# Reading a nanobody interface on a DUF4864 protein

The target is a DUF4864 domain-containing protein from Cyanophyceae, or possibly one domain of it. The site spans several helices and neighboring strands, and the binder is a 116-residue nanobody.

Target sequence: MGEHFLSEPALVPNSAQSAERSLSAADLAAIQTVITQQITAFQADEAAMAFSFASPEIQARFQTADQFMDMVRSEYPSVYRPQSVNFEAVEIVQGSPVQAVTLLGPAGQWVTAFYQMERQADDTWRIAGCILIPLPGETI

Starting nanobody: QVQLQESGGGLVQAGGSLRLSCVASGRTFGDAAMVWFRQAPGKERKFVAAIFGRRTSYAESVKGRFTISRDNAKNTVHLQMNSLKPEDTAVYYCHSQELREFEDYWGKGTQVTVSS

The predicted pose of the binder on its target:
């Protein structure tokens, strides 16, 4: 009785019902890889590398990797220097894949980062946006 | 290009209730994370509650007493505050972030005062 109730496939989309390209296992892995590589680049202070994972729109907005890095240092400290990184499920929000990632920030604060992911024409992935929301019970 | 206006603050006795509203003008409201913060006199601004899509998050000190909700038709987010305590006294600020802009917006705040 309990195991069948805990097994709920209702969140799994019917691939035949989607009018958009479905995310494959390879897409999900590629999304996680891009986010991991950008965080690694932040931790190494490799501005050009970190900037390379941003979407063309973000790159046009900030114009240089150093300007982008300055923004990340000031506005996204838990992405810049996370103490831990835990990937959660991907959801489609307004037609875009959004990867939720639980981060432990540099001051010990828990946040969830929501990464908007953008598929490129060559089928690679880039980061088109990121929101940080504090988790319950954290000290800010 | 987003402007936020809070309302609904006031003076209330402990144990009472208030409902705060934040009206957003500008872009698509449904794409934003909407957050309430509060700041007591002489203290740092603290997270209260957030809503993004269908997800909600609450500070431990308000969990079970406060409820955040969103009315996309009116571009409004609400904070229902029940069982108010004197330590809930603060200026409450509405804050929004949009995924695509990397900019955040703050309202001017609304005062909530809970008397014992």
């Amino acid at each position: 009785m309990g195991e069948h109730f805990l097994s709920e496939p209702a969140l799994v989309p019917n691939s035949a019902q989607s009018a958009e390209r479905s995310l494959s296992a390879a897409d999900l892995a590629a999304i996680q890889t891009v986010i991991t590589q950008q965080i690694t680049a932040f931790q190494a202070d490799e501005a050009a590398m970190a900037f390379s994972f941003a979407s063309p729109e973000i790159q046009a907005r900030f114009q240089t990797a150093d300007q982008f890095m300055d923004m990340v240092r000031s506005e996204y400290p838990s992405v810049y220097r996370p103490q831990s990184v835990n990937f959660e499920a991907v959801e489609i929000v307004q037609g875009s894949p959004v990867q939720a990632v639980t981060l432990l920030g540099p001051a010990g604060q828990w946040v969830t980062a929501f990464y908007q992911m953008e598929r490129q024409a060559d089928d690679t992935w880039r980061i088109a946006g990121c929101i940080l929301i504090p988790l319950p019970g954290e000290t800010i | 290009q987003v402007q936020l206006q809070e309302s609904g603050g006031g003076l209330v006795q402990a144990g009472g209730s208030l409902r705060l509203s934040c009206v957003a003008s500008g872009r698509t409201f449904g794409d934003a994370a909407m957050v309430w913060f509060r700041q007591a006199p002489g203290k740092e601004r603290k997270f209260v509650a957030a809503i993004f899509g269908r997800r909600t998050s609450y500070a431990e000190s308000v969990k079970g007493r406060f409820t955040i909700s969103r009315d996309n038709a009116k571009n409004t987010v609400h904070l229902q505050m029940n069982s108010l305590k004197p330590e809930d006294t603060a200026v409450y600020y509405c804050h929004s972030q949009e995924l695509r802009e990397f900019e955040d917006y703050w309202g001017k705040g609304t005062q909530v005062t809970v008397s014992s």

Numbering runs sequentially along each chain rather than by an antibody scheme, and every mutation is in the binder. Structures and binding changes alike are computed predictions, with nothing measured.

## CDR2 and the target's strands

Problem: Binder G53 makes no steady contact with the target. What does G53→Y do?

Solution: It comes out ahead in the prediction and becomes the best design so far. Y53 hydrogen-bonds to the backbone of target I92 and rests against V93, while binder R100 reaches target Q116. The long side chain probably bridges a gap that glycine leaves open.

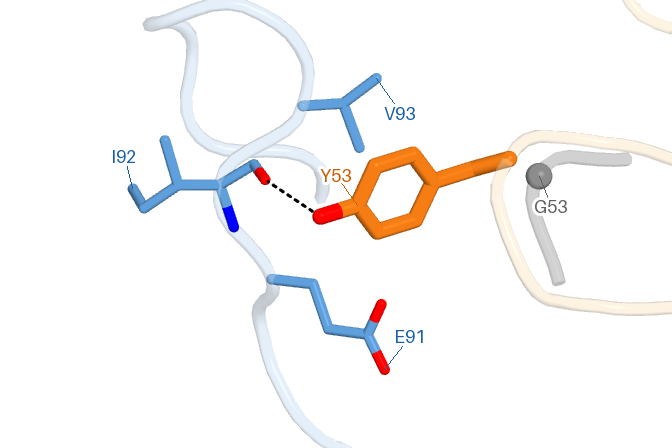
G53→Y beside target E91, I92 and V93, with the old side chain gray, the new orange and target residues blue. Only one of the repeated predictions is pictured each time, with dashes for its possible hydrogen bonds; the text follows the consensus of the predictions, so the two can differ.

Problem: Binder F52 lies against target V98, F114 and I131. How does the larger ring of F52→W fare?

Solution: The ranking hardly moves, so F52 stays. Tryptophan trades target V98 for V93 and I133, suggesting that either aromatic suits this hydrophobic patch.

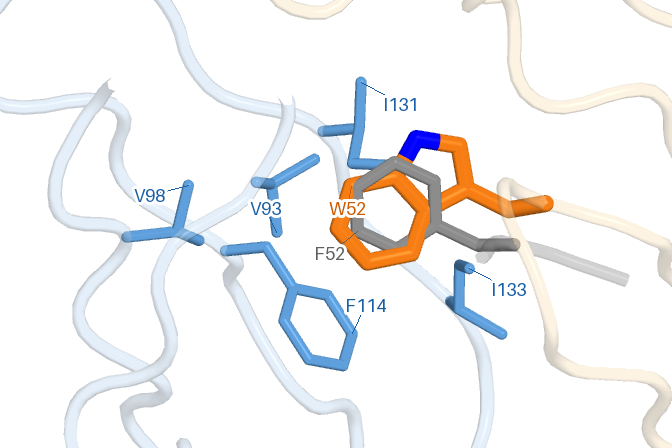
F52→W among target V93, V98, F114, I131 and I133.

Problem: Binder Y53 engages target I92 and V93, while binder E98 only grazes target I131. What follows from Y53→G/E98→D?

Solution: This variant ranks lower and is dropped. G53 loses the tyrosine's contacts, and D98 remains marginal. The missing ring is a plausible cause, though the mutations are not separated here.

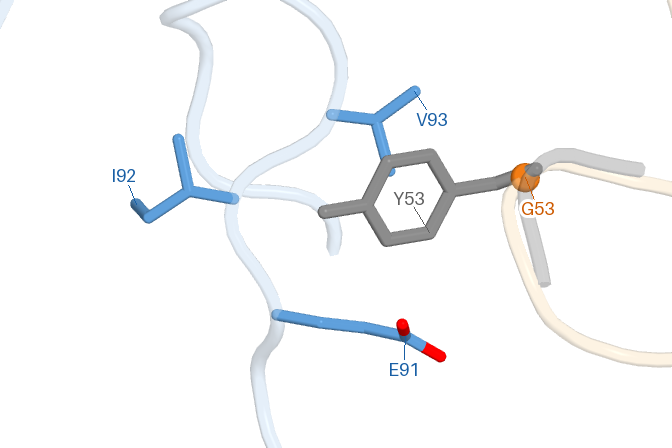
Y53→G near target E91, I92 and V93.

Problem: Binder T56 brushes target G137 and T139. Does T56→A matter?

Solution: The prediction is about level, and T56 remains. In a shifted pose, A56 meets target I140 and forms a backbone hydrogen bond with E138. Binder I51, R54 and S57 also gain contacts, so extra contacts need not improve the ranking.

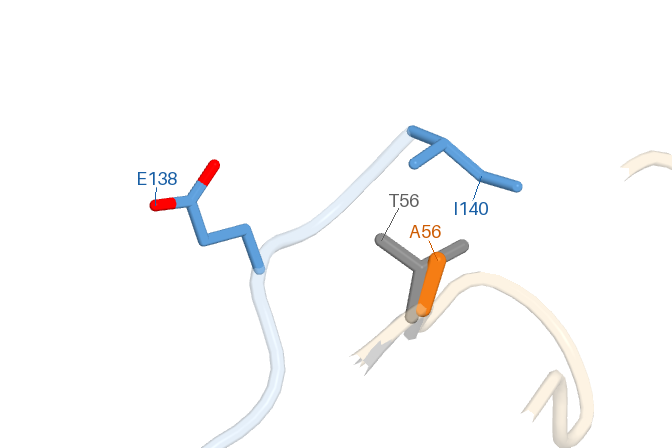
T56→A by target E138 and I140, with the old binder laid onto the new pose.

## CDR3, the helices and the surrounding loops

Problem: Binder G30 skims target Q94, and binder F102 nestles among target I58, F62, M71, Y76, G129 and C130. Where does G30→N/F102→M land?

Solution: It roughly ties with the best design so far and is set aside. N30 stays peripheral, and M102 keeps target I58, Y76 and G129. A flexible hydrophobic chain may fill this pocket passably.

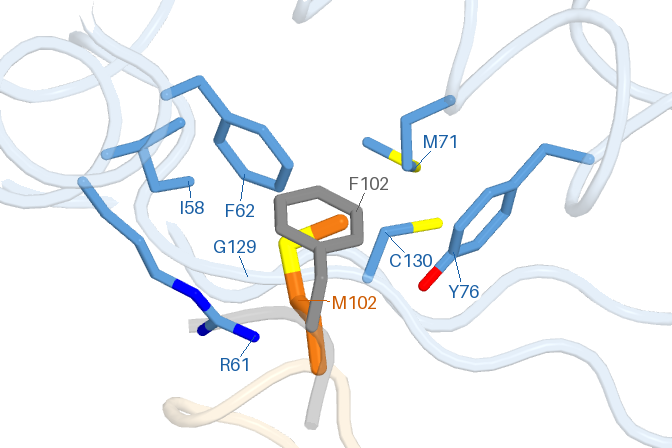
F102→M amid target I58, R61, F62, M71, Y76, G129 and C130.

Problem: Binder L99 sits on target Q116 and I131. Is L99→V an improvement?

Solution: It comes out behind in the prediction, so leucine stays. Valine keeps both partners and adds a backbone hydrogen bond to target C130, but the pose shifts and binder A50 loses target I133. Perhaps leucine's longer reach sets a better spacing.

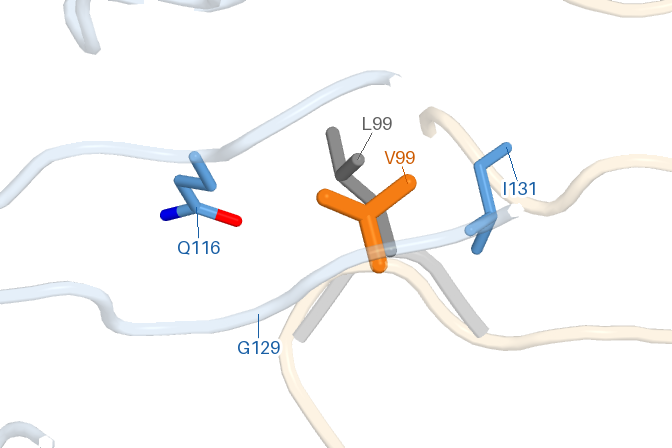
L99→V near target Q116, G129 and I131, with the old binder laid onto the new pose.

Problem: Binder S57 hydrogen-bonds to the backbone of target P134 and P136, and binder F102 fills the pocket by the helices. What about S57→N/F102→Y?

Solution: The pair ranks higher, and both mutations carry forward. N57 keeps the bond to P134, while Y102 retains the ring's contacts and adds target F68. Binder A33 replaces A50 against target I133. A fuller pocket may explain the gain, but this variant cannot apportion credit.

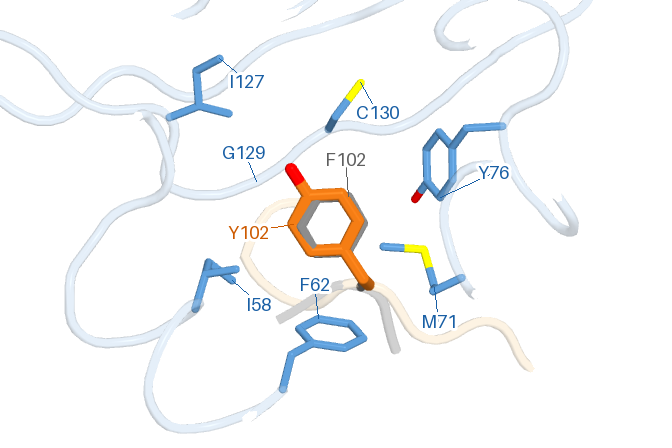
F102→Y with target I58, F62, M71, Y76, I127, G129 and C130.

Problem: Binder D31 and E98 make only glancing contact with target Q94 and I131, respectively. What happens with D31→L/E98→I?

Solution: The variant comes out ahead and is now the best design so far. L31 settles onto target V93 and Q94, I98 stays marginal, and binder L99 gains target C130. Added packing could help, as could shedding acidic groups near nonpolar surface.

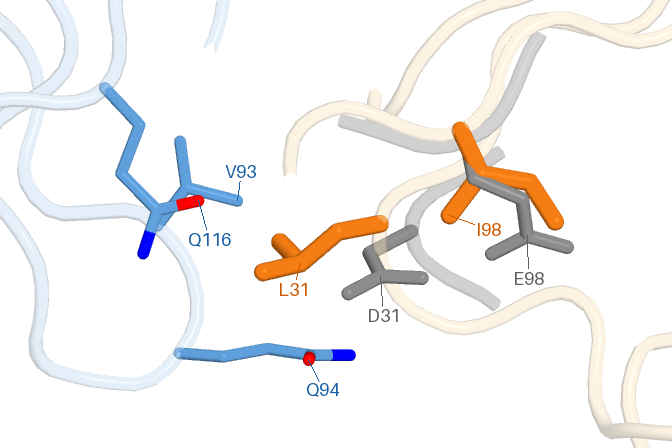
D31→L/E98→I, shown with target V93, Q94 and Q116.

Problem: Binder G30 still skims target Q94. Binder Q97 leans on target I131 and hydrogen-bonds to the backbone of L132. How does G30→N/Q97→G compare?

Solution: It ranks far lower and is discarded. G97 loses the hydrogen bond and most of the packing. Binder L31 leaves target Q94, although binder F52 and Y53 gain contacts. Since N30 remains peripheral and appeared in an earlier level variant, losing glutamine is the likelier cause.

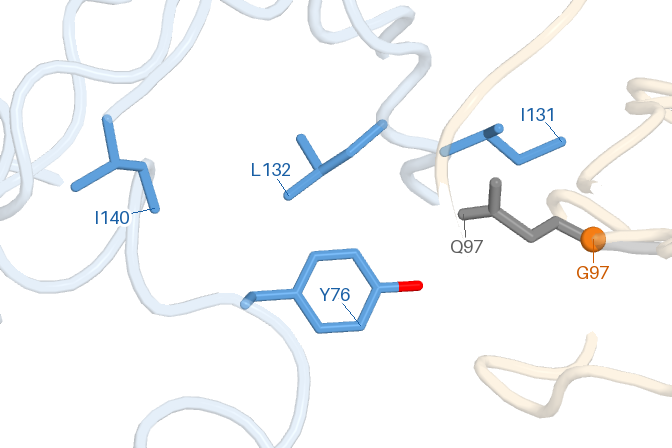
Q97→G near target Y76, I131, L132 and I140.

## The face opposite target I131 and I133

Problem: Binder V35 has no steady partner, while binder F52 covers target F114, I131 and I133. What comes of V35→L/F52→D?

Solution: The pair falls far behind in the prediction and is not kept. No reliable pose emerges, so new contacts cannot be read. Placing a charge against a hydrophobic patch is probably costly, though L35 may contribute.

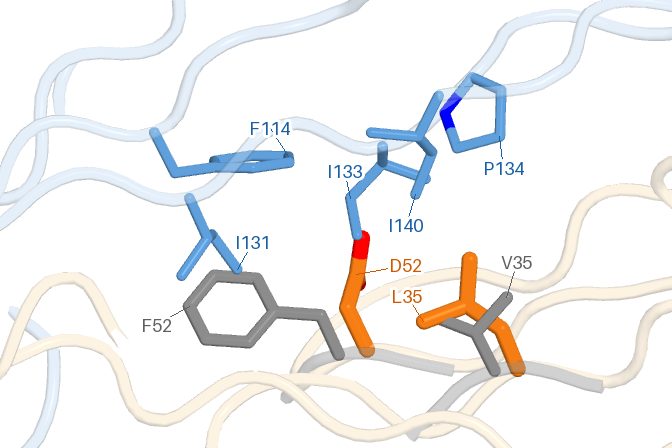
V35→L/F52→D, shown with target F114, I131, I133, P134 and I140.

Problem: Binder A33 touches target I133. What is the effect of A33→G?

Solution: Little changes in the ranking, and alanine stays. Glycine only brushes target I131 and I133, so the methyl group seems dispensable.

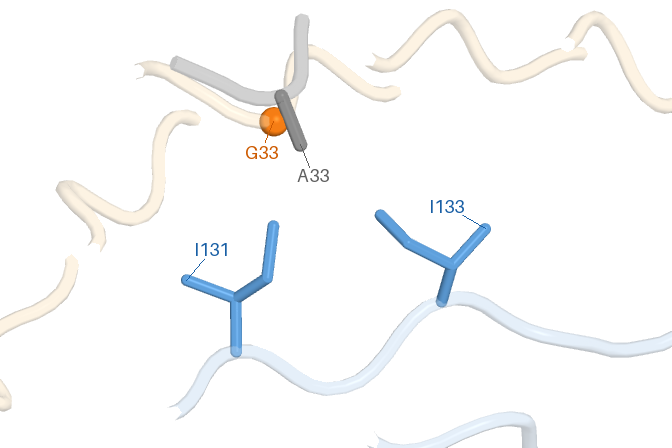
A33→G beside target I131 and I133.

Problem: With binder A33 still on target I133 and V35 lacking a partner, what does A33→G/V35→M do?

Solution: This combination ranks higher and is adopted. G33 grazes target I131, and M35 lightly touches L132, I133 and P134. Because G33 alone was neutral, methionine appears responsible, perhaps using room that glycine frees. Such faint contacts do not fully explain the gain.

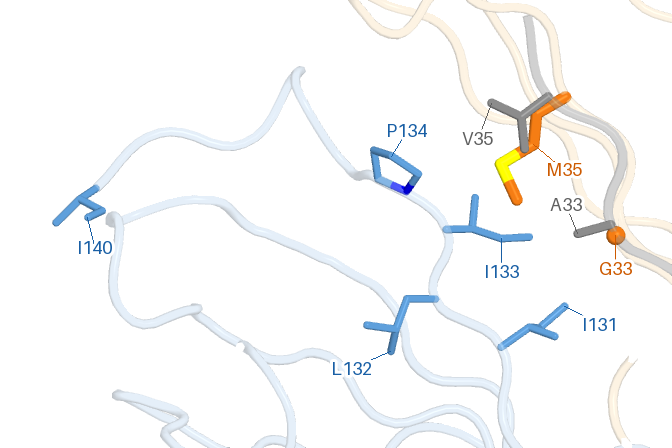
A33→G/V35→M facing target I131, L132, I133, P134 and I140.

## The helical pocket and CDR2

Problem: Binder Y102 contacts the whole pocket, including target F68. Does removing its hydroxyl with Y102→F make a difference?

Solution: The variant ranks lower, so tyrosine is retained. F102 loses target F68, G129 and C130, and new contacts from binder N57 and R100 do not compensate. This isolated change supports a role for tyrosine in the earlier gain, probably through a closer fit.

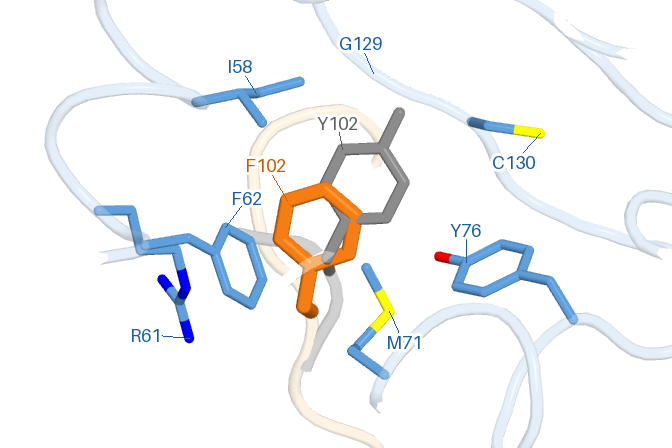
Y102→F among target I58, R61, F62, M71, Y76, G129 and C130.

Problem: Binder Y53 now rests on target E91 and V93. How does Y53→G fare in this setting?

Solution: It comes out about even, and Y53 stays. Glycine scarcely reaches target V93, but binder F52 picks up that contact and binder L31 gains target Q116. With L31 also covering V93, the once helpful tyrosine may have become redundant.

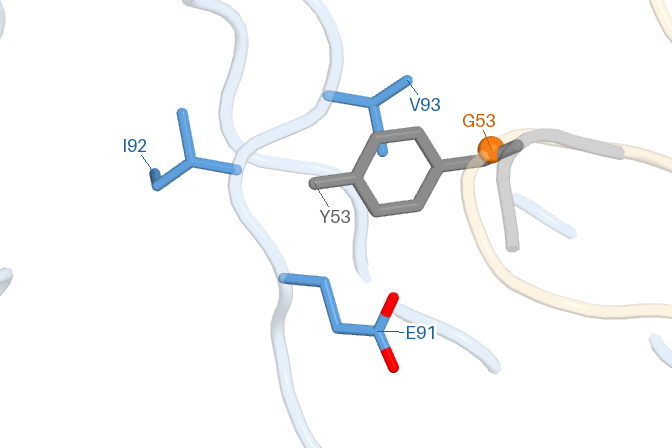
Y53→G beside target E91, I92 and V93.

Problem: Binder Y53 has those same partners, and binder N57 hydrogen-bonds to the backbone of target P134. What about Y53→G/N57→T?

Solution: The ranking holds steady, and neither mutation is kept. Binder F52 again takes up target V93, while T57 only skims target I133, P134 and P136. The lost hydrogen bond appears inessential here.

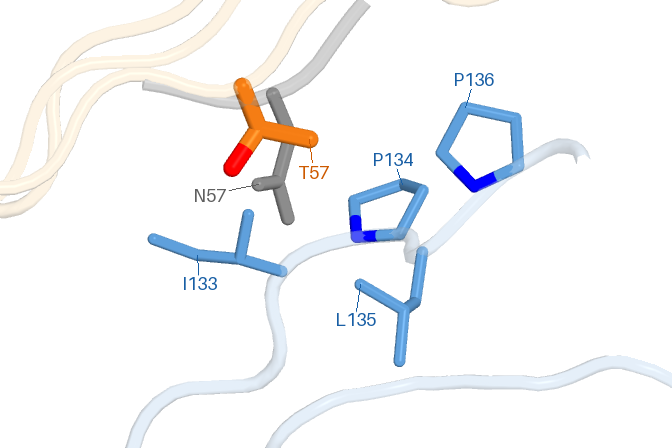
N57→T along target I133, P134, L135 and P136.

## What the target wants

The best design overall carries D31→L/A33→G/V35→M/G53→Y/S57→N/E98→I/F102→Y. It ranks far higher than the start, with a confidently predicted interface.

Final nanobody: QVQLQESGGGLVQAGGSLRLSCVASGRTFGLAGMMWFRQAPGKERKFVAAIFYRRTNYAESVKGRFTISRDNAKNTVHLQMNSLKPEDTAVYYCHSQILREYEDYWGKGTQVTVSS

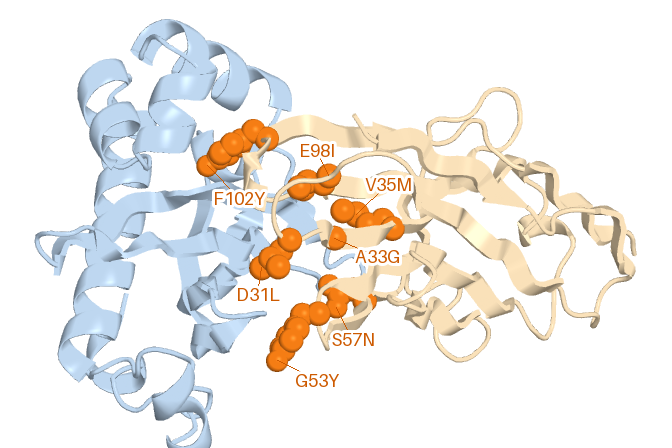
The final complex, with the target pale blue, the binder pale orange and side chains that differ from the start as orange spheres.

The predictions favor an aromatic at binder position 52 over target F114, I131 and I133, and tyrosine at 102 in the pocket lined by target I58, F62, F68, M71 and Y76. Between these, they favor binder Q97 bonded to the backbone of target L132, and L99 against target Q116 and I131.

Binder L31 with I98, and M35 with G33, are favored as pairs. Y53 helps early but later looks optional, and positions 56 and 57 tolerate some change. In the final model, binder R55 and R100 form salt bridges with target E91 and E57, while binder D104 sits near the like-charged target E75; none of these positions was varied.

The predictions argue against shortening binder L99 or removing the hydroxyl of Y102. The steepest losses come from paired mutations that put aspartate at 52 or glycine at 97.